Binder substitutions against an HTH iclR-type domain-containing protein

The target is an HTH iclR-type domain-containing protein.

Target sequence: MGKTKAPNKKIVKKIKKILADNPQGLWIREIARRSGISKSCIHVYLNEYMDNDVKEIVSIPGLVKLYKLKK

Starting minibinder sequence: SKEKEKELKNLRLLFKISIENKMPFDFSIASLRRVLRRLGVRVKVVRDSKGNRGLVFRLPDDDGNYFYVSEKDARAYYADDVEYEVLEED

Predicted structure:
């Protein structure tokens, strides 16, 4: 983890493209698998850097969360 | 309750997505069984024709479809498309 708060724009663009190509929604492991980016990094991006870009459409406590693009 | 109904709706959507897109889950069948029990869903532990363990259950809904979740494949199927033998019932 770096000390910077600025997100990597390449990672944001990559996640957005993956989610745009999958309008049904994806869970974090699937986003990580398709992007080649670690699950922990995806989690940080979706929840801290991209809260204005994505929404959680399914949440099942103890199991899974599903994400898609807003709009 | 209202929260339970929302979770069941979410589960149905999750399984439909998994079936339609052949998307594997990132959770274990043990975690799924625990959540289903919490939601009052009766679960059968089964062995499919390939010898793999899985869960068969039906979510409350109008069409009454049974789902099969394979431990090995980590994804959902419609149970009507799978041959299985029941090992135990919750």
């Amino acid at each position: 983890m770096g000390k910077t708060k600025a997100p990597n724009k390449k990672i944001v663009k990559k996640i957005k493209k993956i989610l745009a190509d999958n309008p049904q929604g994806l869970w974090i492991r699937e986003i990580a698998r398709r992007s080649g980016i670690s699950k922990s990094c995806i989690h940080v991006y979706l929840n801290e850097y991209m809260d204005n870009d994505v929404k959680e459409i399914v949440s099942i406590p103890g199991l899974v969360k599903l994400y898609k693009l807003k709009k | 309750s209202k929260e339970k109904e929302k979770e069941l709706k979410n589960l149905r959507l999750l399984f439909k997505i998994s079936i339609e897109n052949k998307m594997p889950f990132d959770f274990s069948i043990a975690s799924l069984r625990r959540v289903l029990r919490r939601l009052g869903v009766r679960v059968k532990v089964v062995r499919d024709s390939k010898g793999n363990r899985g869960l068969v259950f039906r979510l409350p809904d109008d069409d009454g479809n049974y789902f099969y979740v394979s431990e090995k494949d980590a994804r959902a199927y419609y149970a009507d498309d799978v041959e299985y033998e029941v090992l135990e019932e919750d």

All structures and binding effects described here were computed, not measured.

Step 1. The binder substitution F25Y left predicted binding essentially unchanged. This loop residue still lay against the target's W27, though its backbone hydrogen bond to target R29 was gone. The added hydroxyl brought no apparent benefit, and the starting sequence remained the working design.

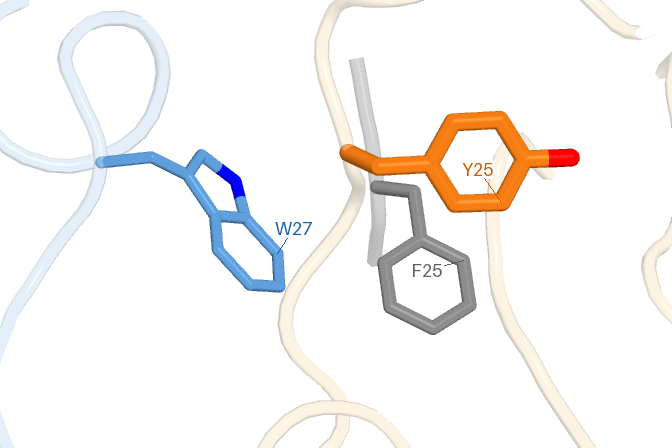
F25Y beside target W27, with the old side chain in gray, the new one in orange and the target in blue. Each close-up shows one of several predicted models, with close polar atoms joined by dashes; a bond that most other predictions lack is treated as absent in the text.

Step 2. D26E and F27L together came out behind in the prediction and were dropped. In the binder loop, D26 had touched target R29, and F27 had rested on target L63 and V64. The variant could not be placed reliably, so neither the longer acid nor the smaller hydrophobic side chain could be singled out.

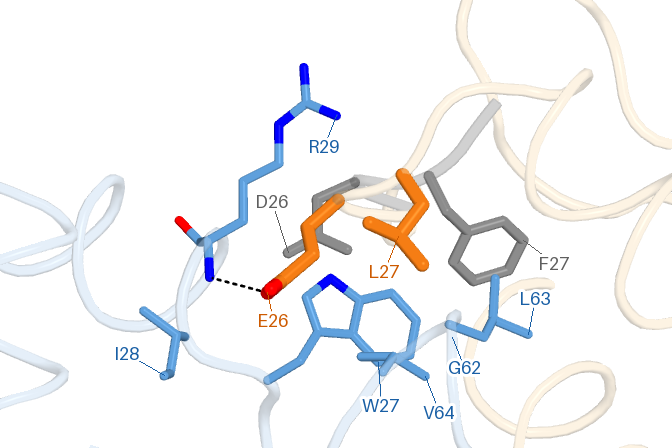
D26E and F27L, with target residues including W27, R29, L63 and V64.

Step 3. The pair L13G and R38F was disfavored by the calculation and set aside. L13, in the binder's first helix, had covered target V58, while R38, in the second, had hydrogen-bonded to the backbone of target P61. The new binding arrangement was uncertain. Glycine removes a side chain and tends to loosen helices, and phenylalanine cannot replace arginine's hydrogen bond, so either could have contributed.

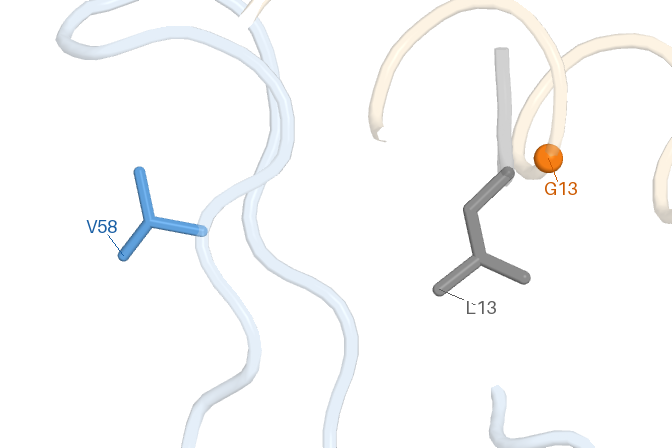
L13G next to target V58.

Step 4. With P24K and F25L in the binder loop, predicted binding was about the same, and neither was kept. Both positions preserved their backbone hydrogen bonds, to target W27 and R29 respectively, and leucine still touched W27. Binder D26 gained contact with W27 and a salt bridge to R29, while binder L14 lost target I60. An aromatic ring at position 25 appeared dispensable here.

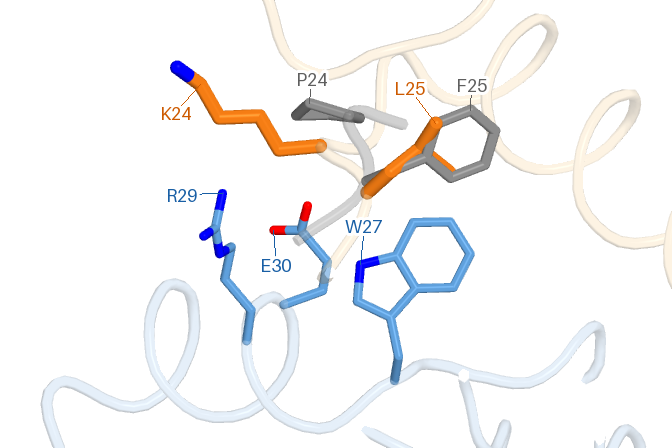
P24K and F25L near target W27, R29 and E30.

Step 5. D26A with F27M finished level with the working design in the prediction and was not adopted. Alanine only grazed target W27 and L63, while methionine took over the R29 contact instead of facing L63 and V64. Binder F25 now reached L63, but binder E7 lost target P61 and binder V35 lost L63. The loop seemed able to trade partners without net gain.

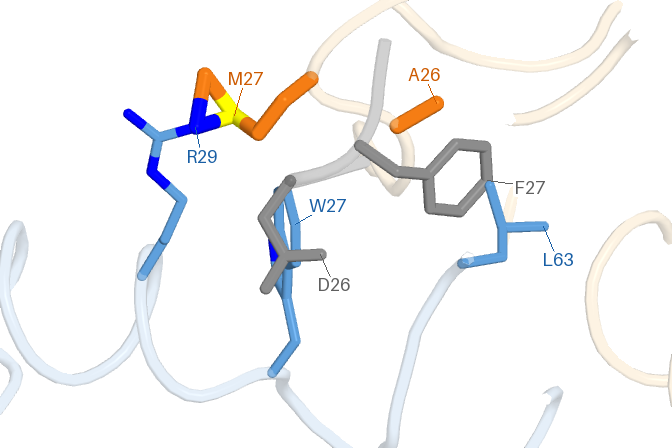
D26A and F27M near target W27, R29 and L63, with the old binder laid onto the new pose.

Step 6. Combining M23Y and L32Q reduced predicted binding, so both were discarded. The binder's loop residue M23 had nestled against target L26, W27 and E30, and L32 in the second helix had met target L63. No dependable arrangement emerged for the variant. A bulky ring in the loop or a polar amide facing leucine could each have been responsible.

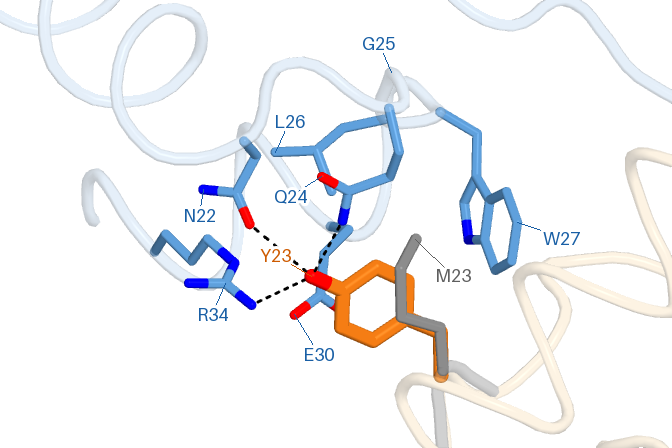
M23Y among target residues including Q24, L26, W27 and E30.

Step 7. A74G made no real difference to predicted binding and was left out. Neither alanine nor glycine at this position in a binder strand made lasting contact with the target.

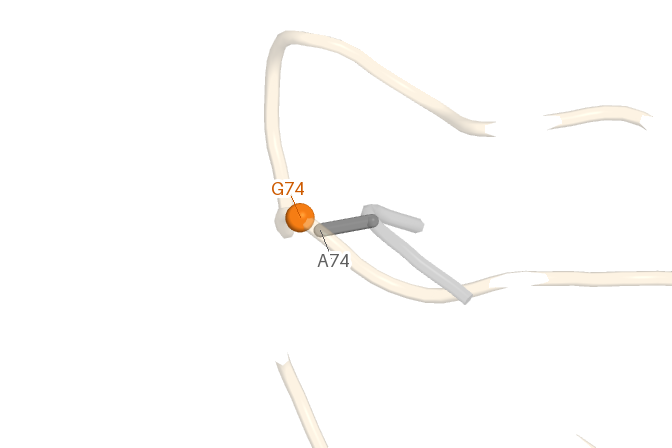
A74G, with no target residue close enough to draw.

Step 8. S18M came out ahead in the prediction and entered the working design. Serine, in the binder's first helix, had only brushed target W27, whereas methionine settled against it. Binder D26 also gained contact with W27, though binder F27 lost target V64. The long, flexible, nonpolar side chain probably helped by covering tryptophan surface that serine could scarcely reach.

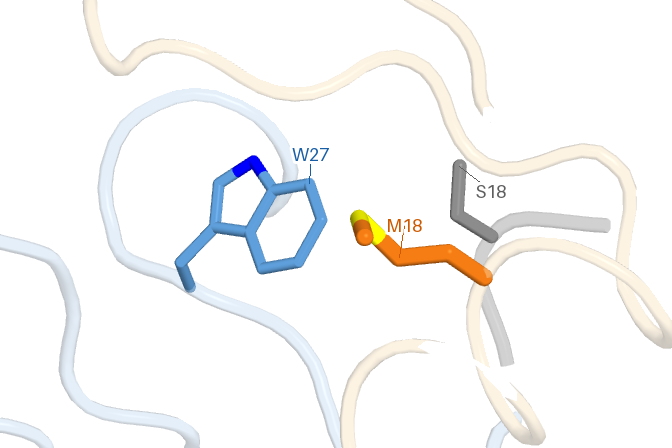
S18M beside target W27.

Step 9. L14S, made with M18 in place, was disfavored by the calculation and not retained. From the first helix, leucine had spanned target W27, I60 and V64; serine merely skimmed V58, I60 and V64. Binder N21 and F25 gained hydrogen bonds to target Q24 and R29, but binder E7 and R38 lost target P61, and D26 lost W27. A small polar residue apparently left this hydrophobic patch underfilled.

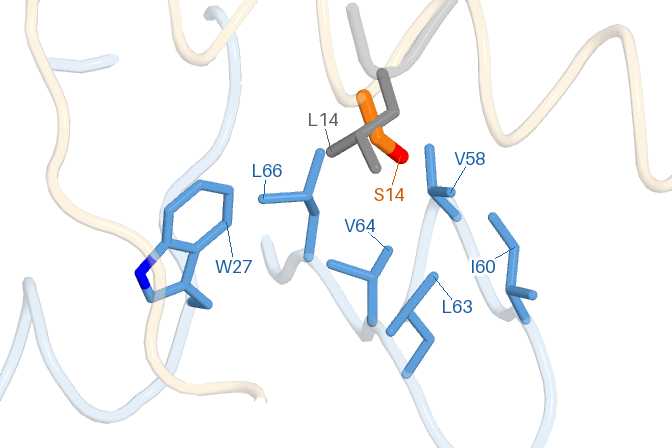
L14S facing target W27, V58, I60 and V64.

Step 10. N10I fell far behind in the prediction, and asparagine stayed. In the working design, this first-helix residue touched target I60, and in the starting design it had also hydrogen-bonded to the backbone of target S59. The variant's placement was too uncertain to interpret. Isoleucine's branched shape or its lack of a polar group may suit this edge of a target strand poorly.

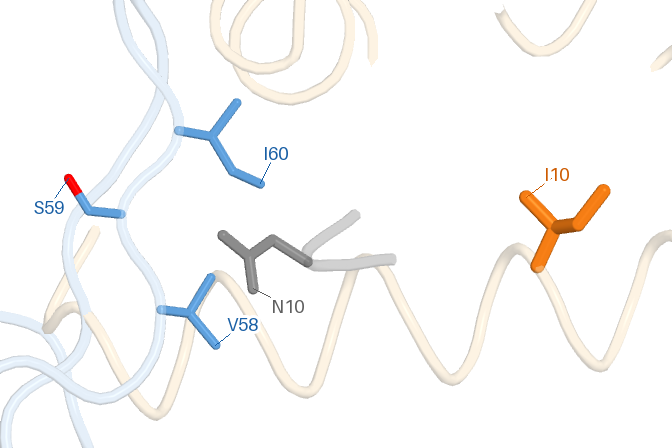
N10I near target V58, S59 and I60, with the variant laid onto the earlier design's pose.

Step 11. E3R left predicted binding where it was and was passed over. It reversed a charge near the start of the binder's first helix, but neither side chain consistently engaged the target.

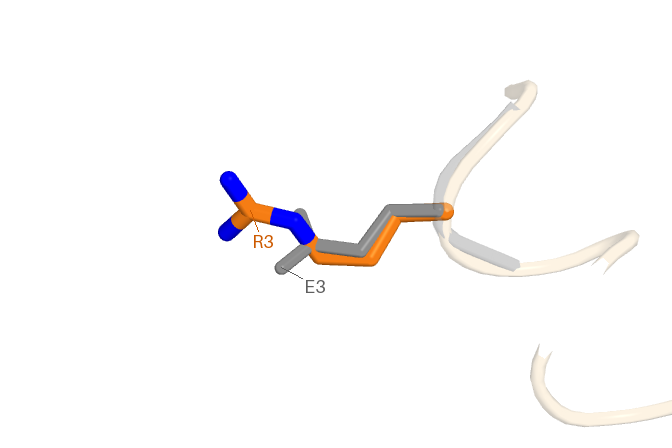
E3R, with the old binder laid onto the new pose and no target residue near enough to draw.

Step 12. Predicted binding was reduced by M23F, so the loop kept its methionine. M23 had touched target Q24, L26 and W27, and phenylalanine held L26 and W27 but lost Q24. A flexible chain may fit this spot better than a rigid ring, which would also be consistent with the tyrosine in step 6.

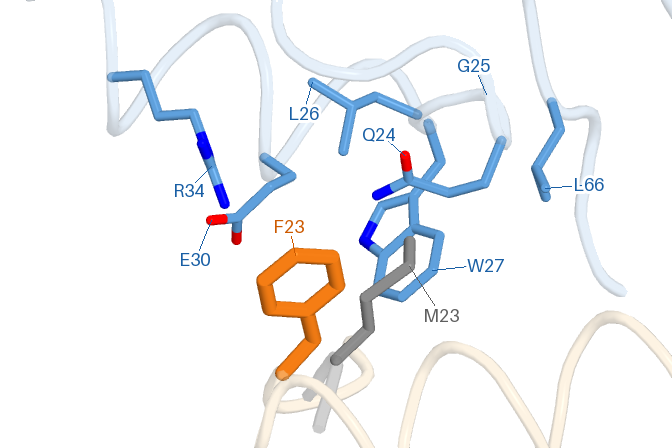
M23F among target residues including Q24, L26 and W27.

Step 13. The calculation was indifferent to D80E, which was not carried forward. Lengthening this acidic side chain in a binder loop left it without any persistent target contact, just as before.

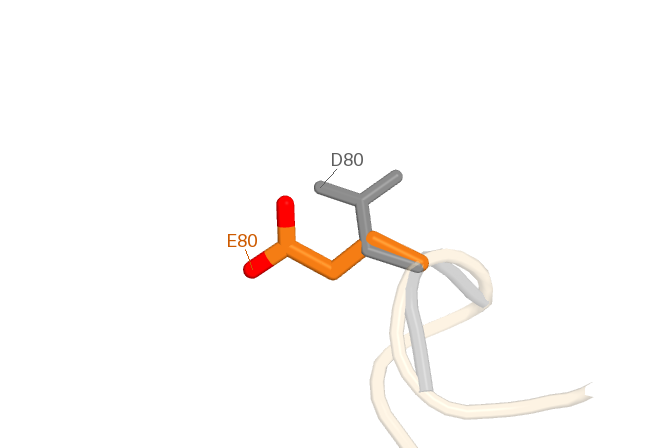
D80E, with the old binder laid onto the new pose and no target residue within drawing range.

Step 14. F25Q and F27M together came out behind in the prediction and were abandoned. Glutamine gave up the contact with target W27, methionine kept the one with target L63, and binder N10 lost target I60. Since tyrosine and leucine had been tolerated at 25, and methionine at 27 in another pair, lost hydrophobic cover on W27 was a plausible cause, though glutamine was never tested alone.

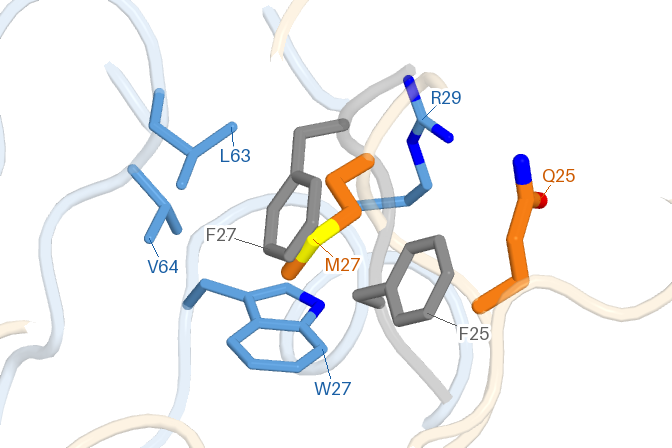
F25Q and F27M near target W27, R29, L63 and V64.

Step 15. After L13Y, predicted binding was much the same, and leucine remained. Tyrosine preserved the contact with target V58, reached target L66 and hydrogen-bonded to the backbone of target Q24, while binder D26 lost target W27. There was evidently room for a larger residue, but its added contacts gave no net advantage.

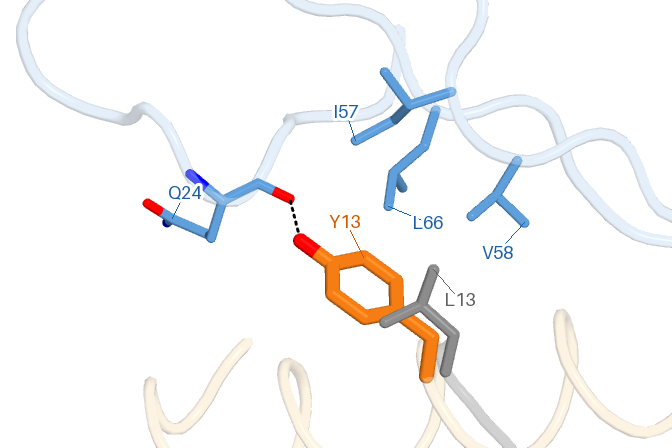
L13Y with target Q24, I57, V58 and L66.

Step 16. The calculation disfavored N21D, and it was not taken up. Both side chains, in the binder's first helix, lay against target Q24, so the contacts did not explain the decline. One possibility is the cost of partly burying a charge beside a neutral partner.

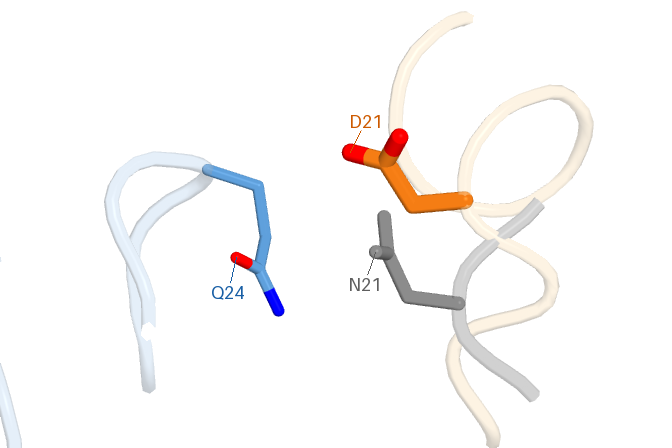
N21D next to target Q24.

Step 17. F25Y, now in the M18 background, again left predicted binding unchanged. Tyrosine made only glancing contact with target W27, where phenylalanine had sat more closely, and the working design kept F25.

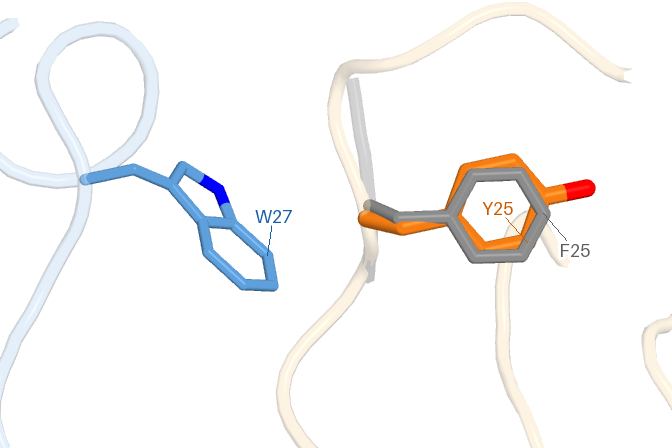
F25Y alongside target W27.

Step 18. S31N had no appreciable effect on predicted binding and was not kept. Serine and asparagine in the binder's second helix both just skirted target G62 and L63, suggesting a peripheral position.

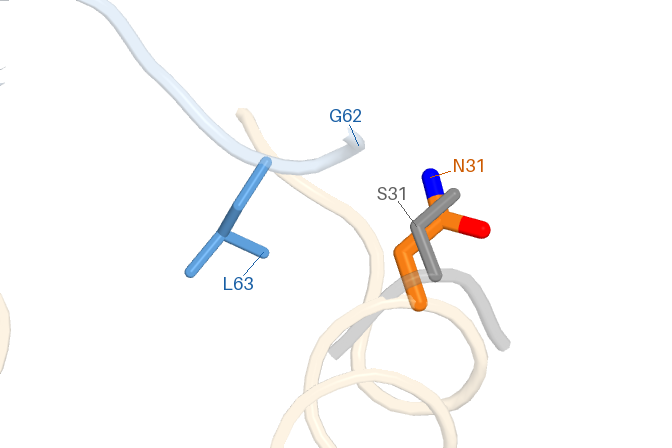
S31N near target G62 and L63.

Step 19. N10D with S28T came out far ahead in the prediction, and both joined the working design. Where N10 had touched only target I60, aspartate also met V58 and hydrogen-bonded to the backbone of S59. Binder L14 lost I60, and loop position 28 had no stable target contact before or after. A carboxylate is well suited to accepting a hydrogen bond from a backbone NH, making D10 the likelier contributor, but the two substitutions were not separated.

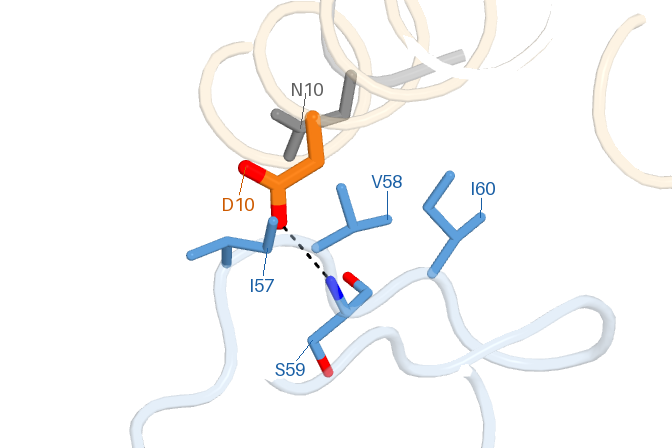
N10D against target I57, V58, S59 and I60.

The best design overall carried N10D, S18M and S28T. Its predicted binding was far better than that of the starting sequence, and its interface was modelled with confidence.

Final sequence: SKEKEKELKDLRLLFKIMIENKMPFDFTIASLRRVLRRLGVRVKVVRDSKGNRGLVFRLPDDDGNYFYVSEKDARAYYADDVEYEVLEED

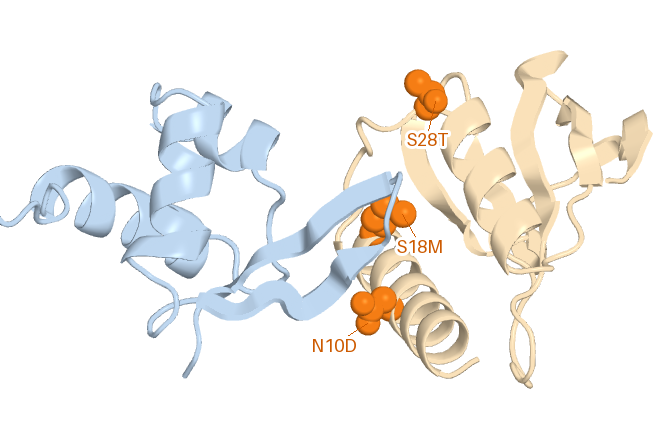
The final complex, with the target in pale blue, the binder in pale orange and the side chains that differ from the start as orange spheres.

For this target, the predictions favor hydrophobic cover over W27 and the patch formed by V58, I60, L63, V64 and L66. The binder's first helix supplies much of it through L11, L13, L14, I17 and M18, with F27 and L32 meeting target L63. Around target W27, they favor methionine at binder positions 18 and 23 and a hydrophobic residue at 25, where phenylalanine, tyrosine and leucine were all tolerated. Position 13 accepts leucine or tyrosine.

Among the polar positions, the calculations favor a short hydrogen-bond acceptor at binder 10 facing the target's S59 backbone, best of all aspartate as tested with T28, and neutral asparagine at 21 beside target Q24. The final model also pairs binder D26 with target R29 in a salt bridge and binder R38 with the target's P61 backbone, though neither was varied alone.

The predictions argue against isoleucine at binder position 10, serine at 14, aspartate at 21 and an aromatic ring at 23. Glycine at 13, glutamine at 25 or 32, glutamate at 26, leucine at 27 and phenylalanine at 38 are suspect only as members of disfavored pairs. The substitutions at positions 3, 31, 74 and 80, at or beyond the rim of the interface, offered no computed gain.